# Editing a nanobody against a bacterial calcium-binding protein

The target is a calcium-binding protein from Actinomycetota, or possibly one domain of it.

Target sequence: MHSDDDLDELIERIAVDAYGDEGYWCFLQAIENETTSPIPATLVGVPVHLTGIDFDGDERRGLVANVERDGHATTISILDIALPDPQQTTAHVIAAYQRWLGLT

Starting nanobody, numbered sequentially: QVQLVESGGGLVQAGGSLRLSCAASGRTFRIKYTGWFRQAPGKEREFVAAINFGDDSTYYADSVKGRFTISRDNAKNTVYLQMNSLKPEDTAVYYCAARLFETRNYYLEKRYMYWGQGTQVTVSS

Backbone model:
Amino acid sequence: MHSDDDLDELIERIAVDAYGDEGYWCFLQAIENETTSPIPATLVGVPVHLTGIDFDGDERRGLVANVERDGHATTISILDIALPDPQQTTAHVIAAYQRWLGLT
Amino acid sequence: QVQLVESGGGLVQAGGSLRLSCAASGRTFRIKYTGWFRQAPGKEREFVAAINFGDDSTYYADSVKGRFTISRDNAKNTVYLQMNSLKPEDTAVYYCAARLFETRNYYLEKRYMYWGQGTQVTVSS
């Protein structure tokens, strides 16, 4: 887990000039830059592959993750997946997103 | 933030040419891509072409490749769509759109956050 100061610094770099929902686009860009899909993840303890990320303009849902297991695909809030190594760069940017939302 | 205005639409006979313009104003230095989309009556809006402002890479839908050319004039903050060998199937309202981020999937309209009001192109047979 990264320190709050580290996360606040990362948030500033990602979203310093964001207007309205531009913060979601800033974080989508940042996460995509660090992520080469597919990558392994878990959904409530169940192994899945993260195949992509998106933003549908719905701030209530926020950023969404496209996940796949055994040929079945679905789209969920990015907040509902866990990455196996919390120190990997993708997990770091997702943690900054969670803090930007005020969840941490 | 960014405002976009299309121009250059009109009525043209099949086989003809038109050049559409997309003039940008506002915080134009933030634009990363400009794209063209079109919507025919009763159809969903579809991707036509895009240009990446970072490296000037261009992208086209298969249905227009070889006939349409997207380009830009940085001094005028304007992007063009040169449409040659027009067909009745090209009849649509054409929209330019801009996005301010280097996200993936240049062909997805939901990745574009600023839109013009559209310009009508009608190709008669």

Every structure and change in binding here is a prediction, not a measurement.

## Phe101Ser and Arg111Gln

Problem. With the starting nanobody as the baseline, which direction does predicted binding move with Phe101Ser and Arg111Gln?

Solution. Sharply downward, with no reliable pose. Both edits lie in the binder's CDR3 loop. Phe101 rests on a target helix, against Glu22, Trp25, Cys26 and Gln29, while Arg111 forms salt bridges with the target's Glu32 and Asp54. Serine offers little packing surface and glutamine no charge, so either could be responsible.

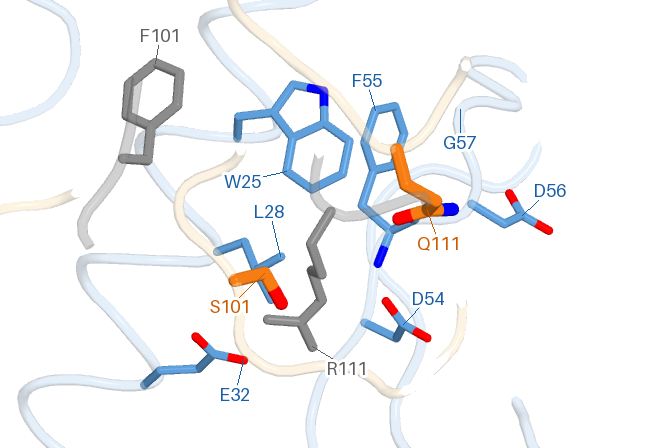
Phe101Ser and Arg111Gln with target Trp25, Leu28, Glu32 and Asp54, showing old side chains in gray, new ones in orange and target residues in blue. These views use one predicted model apiece and draw its polar contacts as dashes; the text follows the consensus of the predictions, so the two can differ.

## Arg27Gln, Phe101Ile, Lys110Gly and Tyr114Gln

Problem. Do Arg27Gln, Phe101Ile, Lys110Gly and Tyr114Gln disrupt the modelled association with the target?

Solution. Yes, severely, and the mutant cannot be placed with confidence. In the baseline, Arg27 of CDR1 hydrogen-bonds to target Tyr19. In CDR3, Lys110 pairs with target Asp54 and Asp56, and Tyr114 hydrogen-bonds to target Glu22. Removing two positive charges plausibly hurts at this acidic site, though both ring replacements may matter too.

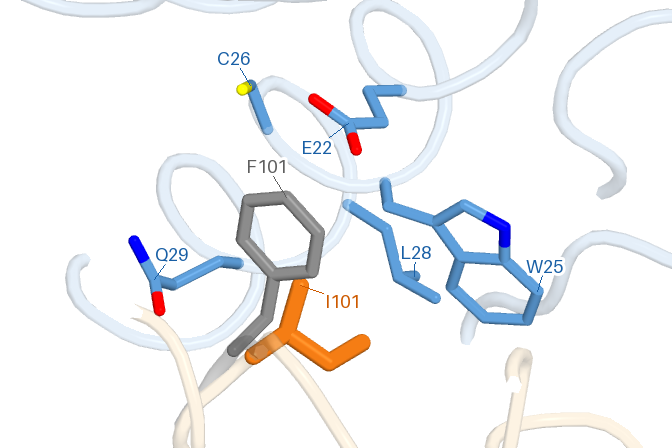
Phe101Ile, overlaid on the baseline pose, with target Glu22, Trp25, Cys26 and Gln29.

## Met113Ala

Problem. State whether Met113Ala is predicted to be favourable or unfavourable for binding.

Solution. Strongly unfavourable, leaving no dependable pose. The binder's Met113, in CDR3, lies against target Trp25. Methionine's flexible, nonpolar chain suits an aromatic face, and in this baseline a methyl group apparently cannot replace it.

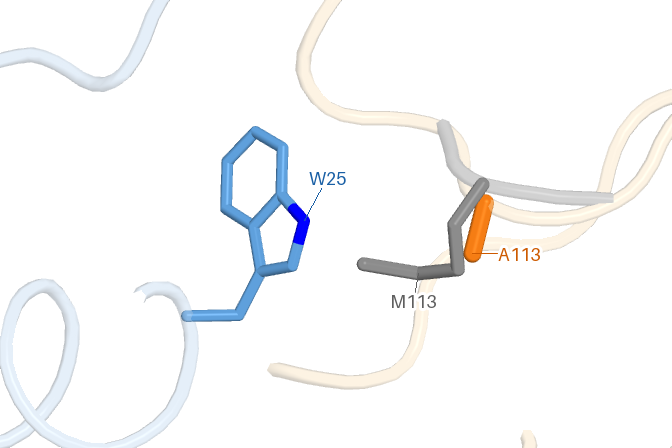
Met113Ala, overlaid on the baseline pose, with target Trp25.

## Arg27Met, Glu102Leu, Lys110Gly and Arg111Tyr

Problem. True or false: relative to the baseline, Arg27Met, Glu102Leu, Lys110Gly and Arg111Tyr are expected to favour binding.

Solution. False; they are expected to disfavour it heavily, and no trustworthy pose emerges. The binder's Glu102, in CDR3, holds target Gln29 through a backbone hydrogen bond, which leucine could in principle keep. The likelier cost is three lost positive charges, including those facing target Glu32, Asp54 and Asp56.

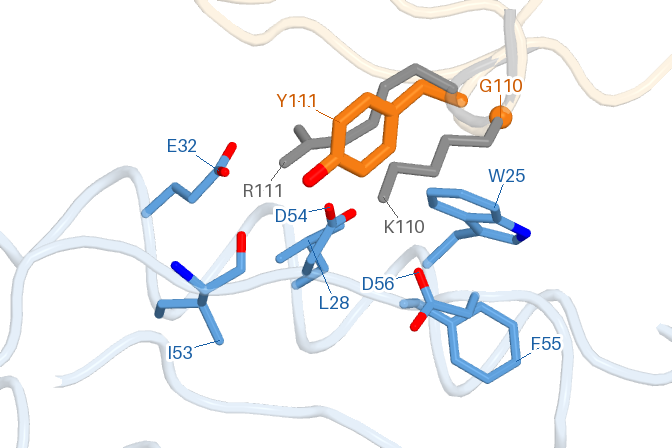
Arg111Tyr and Lys110Gly, overlaid on the baseline pose, with target Trp25, Glu32, Asp54 and Asp56.

## Arg27Leu, Leu100Tyr and Thr103Ser

Problem. Which direction does computed binding move with Arg27Leu, Leu100Tyr and Thr103Ser?

Solution. Steeply downward, with the pose uncertain. Leucine cannot reproduce Arg27's side-chain hydrogen bonding at target Tyr19. In CDR3, Leu100 only grazes target Glu22, and a tyrosine may fit poorly there. Thr103 sits against target Leu28 and Gln29, and serine lacks its methyl group. These effects cannot be separated.

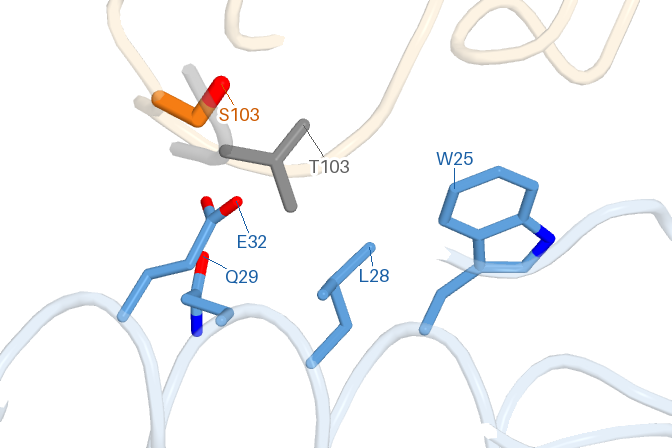
Thr103Ser, overlaid on the baseline pose, with target Trp25, Leu28, Gln29 and Glu32.

## Glu102Ile and Tyr114Trp

Problem. Are Glu102Ile and Tyr114Trp predicted to disrupt association?

Solution. Yes, greatly, and no convincing pose remains. Tryptophan is bulkier than Tyr114 and lacks its hydroxyl, a natural partner for target Glu22. Isoleucine puts a purely nonpolar side chain beside the target's polar Gln29. Either mismatch might explain the loss.

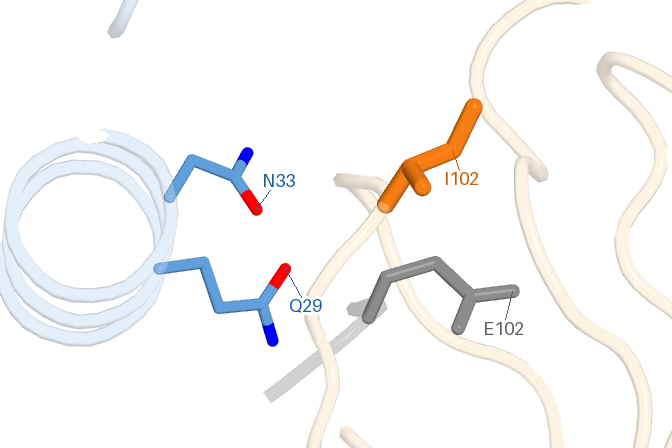
Glu102Ile with target Gln29 and Asn33.

## Arg27Trp and Arg111Phe

Problem. State whether Arg27Trp and Arg111Phe are favourable or unfavourable for modelled binding.

Solution. Very unfavourable, with no settled pose. Both arginines pack against aromatic target residues, Arg27 on Tyr19 and Arg111 on Trp25, so rings might seem reasonable substitutes. But phenylalanine can supply neither Arg111's salt bridges nor its hydrogen bond to the backbone of target Ile53. Packing alone seems insufficient.

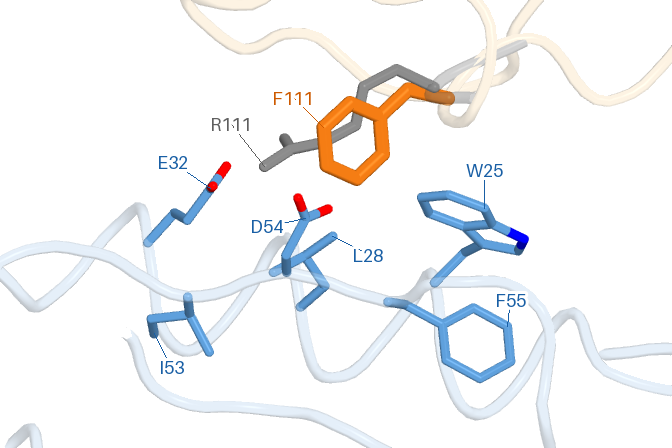
Arg111Phe, overlaid on the baseline pose, with target Trp25, Glu32, Ile53 and Asp54.

## Glu102Thr and Tyr112Trp

Problem. True or false: relative to the baseline, Glu102Thr and Tyr112Trp are predicted to favour binding.

Solution. True, and this mutant becomes the baseline. Thr102 keeps the backbone hydrogen bond to target Gln29 and adds another to the same residue. Its small hydroxyl side chain suits an amide partner, and the edit removes a negative charge near an acidic surface. That is a plausible explanation, but Trp112 may help indirectly, although neither ring at this CDR3 position touches the target steadily.

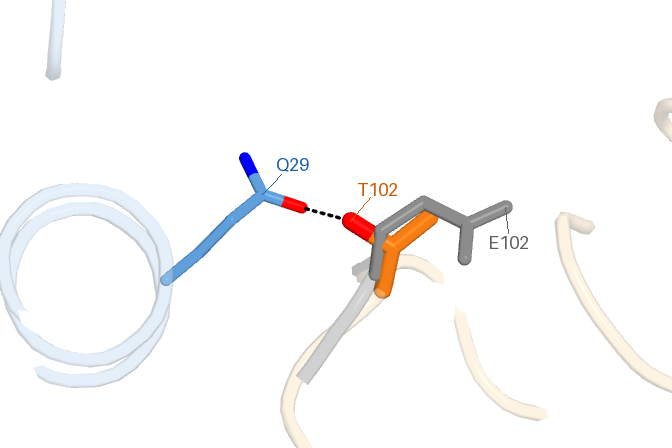
Glu102Thr with target Gln29.

## Leu100Phe, Phe101Gln, Arg111Gln and Tyr114Phe

Problem. Which direction does predicted binding move with Leu100Phe, Phe101Gln, Arg111Gln and Tyr114Phe?

Solution. Far downward, without a credible pose. The binder's Leu100 and Tyr114 only brush target Glu22 in this baseline. Suspicion falls more on the glutamines, one putting a polar group against target Trp25 and the other removing the charge that pairs with target Glu32 and Asp54.

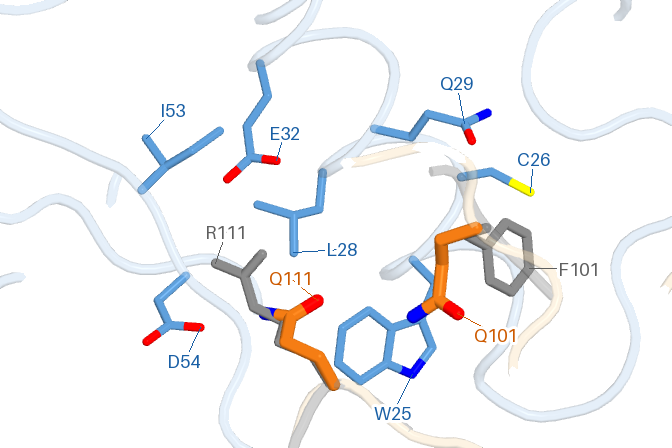
Arg111Gln and Phe101Gln, overlaid on the baseline pose, with target Trp25, Gln29, Glu32 and Asp54.

## Tyr33Ala, Lys110Arg and Met113Ala

Problem. Do Tyr33Ala, Lys110Arg and Met113Ala disrupt the computed association?

Solution. Yes, badly, and the pose is unresolved. The binder's Tyr33, in CDR1, has no lasting target contact, and Lys110Arg retains the charge facing target Asp54 and Asp56. Reduced packing on target Trp25 is the natural suspect, since Met113Ala was already costly alone.

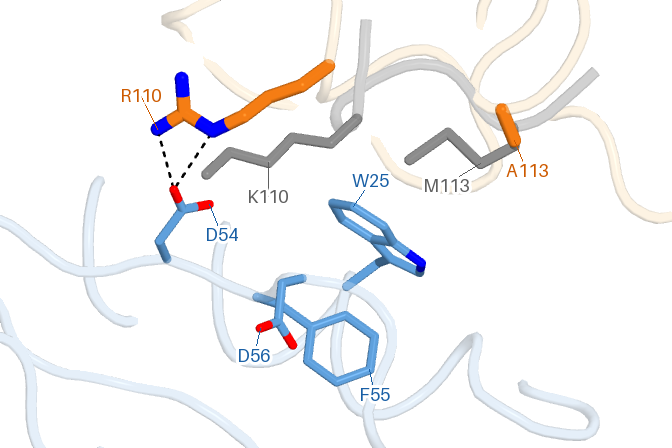
Lys110Arg and Met113Ala with target Trp25, Asp54 and Asp56.

## Phe101Leu, Thr103Ser, Lys110Arg and Met113Ala

Problem. State whether Phe101Leu, Thr103Ser, Lys110Arg and Met113Ala are expected to be favourable or unfavourable for binding.

Solution. Favourable, and all four enter the baseline. The pose shifts. Leu101 gives up phenylalanine's contacts with target Glu22 and Cys26 and covers Trp25, Leu28 and Gln29, while Ala113 still reaches target Trp25. Arg110 packs and pairs with target Asp54, without lysine's bridge to Asp56. Ser103 leaves target Leu28 and Gln29 and just skims Glu32.

Elsewhere, the binder's Arg104 loses its hold on target Glu32, its Gln1 and Arg27 now touch target Glu22, and Arg27 hydrogen-bonds to the backbone of target Asp17. The new seating may be why alanine is now tolerated at 113, but no single edit can take the credit.

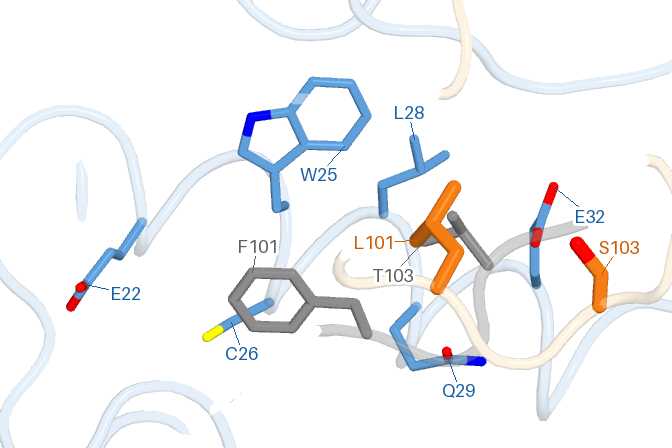
Phe101Leu and Thr103Ser with target Trp25, Leu28, Gln29 and Glu32.

## Lys32Asn

Problem. True or false: relative to the baseline, Lys32Asn would favour binding in the model.

Solution. False; it is predicted to disfavour binding, so lysine stays. Neither residue at this CDR1 position makes steady target contact. The binder's Arg30 slips off target Cys26, while its Leu100 and Tyr114 gain packing on target Glu22 and Asp21, respectively. These mixed changes do not explain the decline, though weaker long-range attraction to the acidic target might.

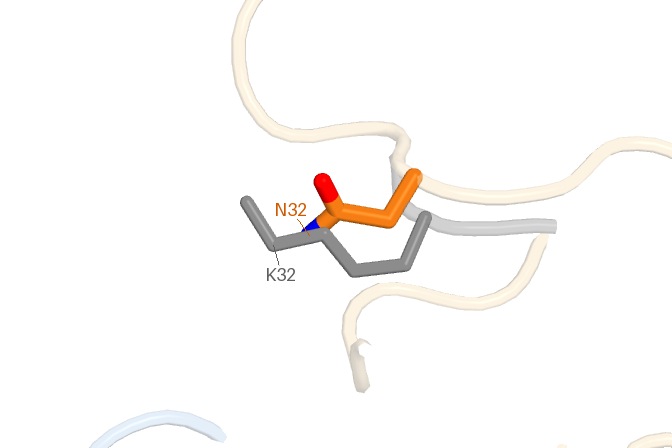
Lys32Asn, with no target residue close enough to draw.

## Arg30Tyr, Leu101Glu and Ala113Met

Problem. Which direction does modelled binding move with Arg30Tyr, Leu101Glu and Ala113Met?

Solution. Sharply downward, with no secure pose. The binder's Arg30, in CDR1, forms a salt bridge with target Glu22 and a hydrogen bond to the backbone of target Val16. Tyrosine cannot keep that bridge, and Glu101 brings a charge to the nonpolar patch of target Trp25 and Leu28. Restoring Met113 does not compensate, and its own effect is unknown here.

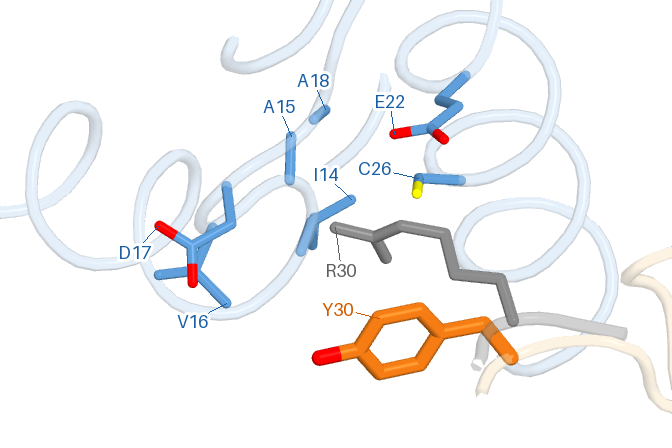
Arg30Tyr, overlaid on the baseline pose, with target Val16, Glu22 and Cys26.

## Tyr33Ala, Gly54Ser and Arg99His

Problem. Are Tyr33Ala, Gly54Ser and Arg99His predicted to disrupt association?

Solution. No, they are predicted to promote it, and the baseline adopts all three. These binder positions, in CDR1, CDR2 and CDR3 respectively, have no steady target contact before or after. The binder's Arg30 loses its packing on target Cys26. The contacts do not account for the gain, which may come from loop shape.

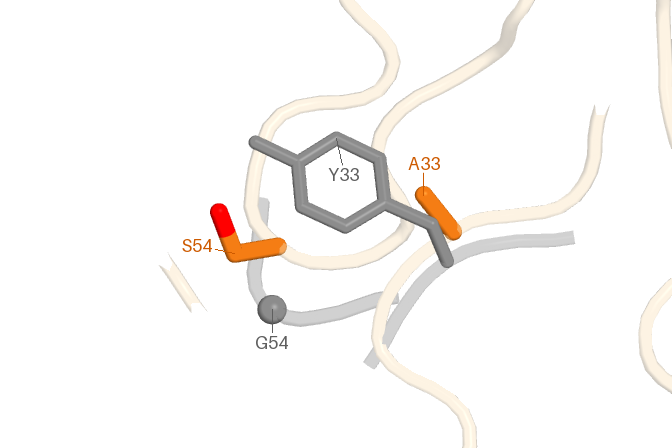
Tyr33Ala and Gly54Ser, with no target residue close enough to draw.

## Asn105Asp

Problem. State whether Asn105Asp is favourable or unfavourable for computed binding.

Solution. Favourable, and it joins the baseline. Neither side chain at this CDR3 position touches the target consistently, so contacts offer no explanation. Since the edit adds a negative charge, making the binder more positive is evidently no universal rule, even for an acidic target.

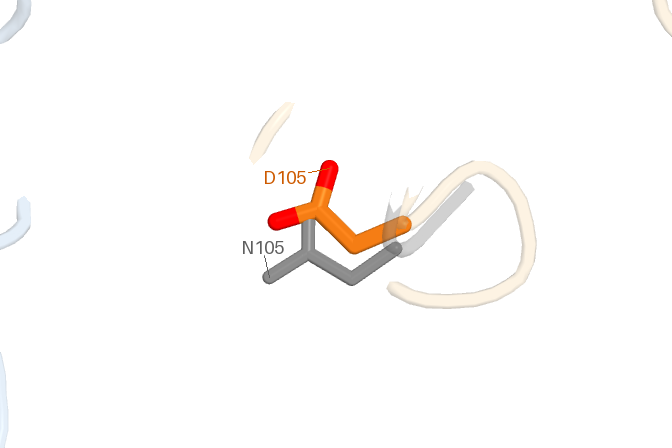
Asn105Asp, with no target residue close enough to draw.

## Arg27Gln, Thr102Ala and Ala113Gly

Problem. True or false: relative to the baseline, Arg27Gln, Thr102Ala and Ala113Gly are expected to favour binding.

Solution. False; they are expected to disfavour it strongly, and the pose becomes unreliable. The binder's Arg27 now forms a salt bridge with target Glu22, which glutamine cannot. Alanine lacks Thr102's hydroxyl for target Gln29, and glycine removes the methyl resting on target Trp25. All three may contribute.

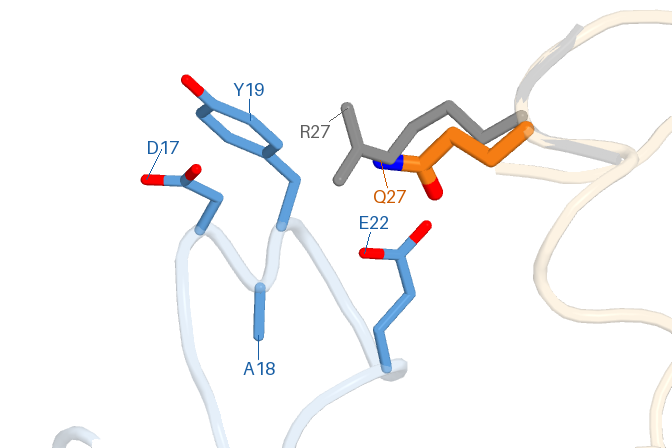
Arg27Gln, overlaid on the baseline pose, with target Asp17, Tyr19 and Glu22.

## The resulting design and what the target wants

The best design is the baseline reached with Asn105Asp. It also carries Tyr33Ala, Gly54Ser, Arg99His, Phe101Leu, Glu102Thr, Thr103Ser, Lys110Arg, Tyr112Trp and Met113Ala. Its predicted binding is far better than the starting nanobody's, and its interface is modelled with confidence.

Final sequence: QVQLVESGGGLVQAGGSLRLSCAASGRTFRIKATGWFRQAPGKEREFVAAINFSDDSTYYADSVKGRFTISRDNAKNTVYLQMNSLKPEDTAVYYCAAHLLTSRDYYLERRWAYWGQGTQVTVSS

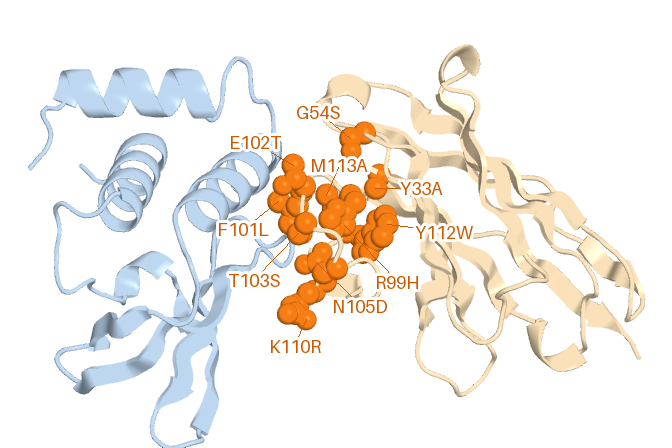
The whole final complex, with the target in pale blue, the binder in pale orange and side chains that differ from the start as orange spheres.

The predictions favour a nonpolar centre flanked by positive charges. At the centre, the binder's Leu100, Leu101 and Ala113 cover the target's helical Trp25, with Leu101 also reaching Leu28. Beside them, a small hydrogen-bonding residue, Thr102, suits target Gln29, and Tyr114 hydrogen-bonds to target Asp21.

On one flank, the binder's Arg27 and Arg30 pair with target Glu22 and hydrogen-bond to the loop backbone at target Asp17 and Val16. On the other, its Arg110 and Arg111 pair with the target's strand residue Asp54, and Arg111 also holds target Glu32 and the backbone of Ile53.

The predictions argue against uncharged replacements at binder positions 27, 30, 110 and 111, and against polar residues or isoleucine at 101, although these were only tried alongside other edits. They also favour keeping the binder's Lys32. Shrinking position 113 calls for caution, because alanine there enters an improved design only together with Phe101Leu, Thr103Ser and Lys110Arg.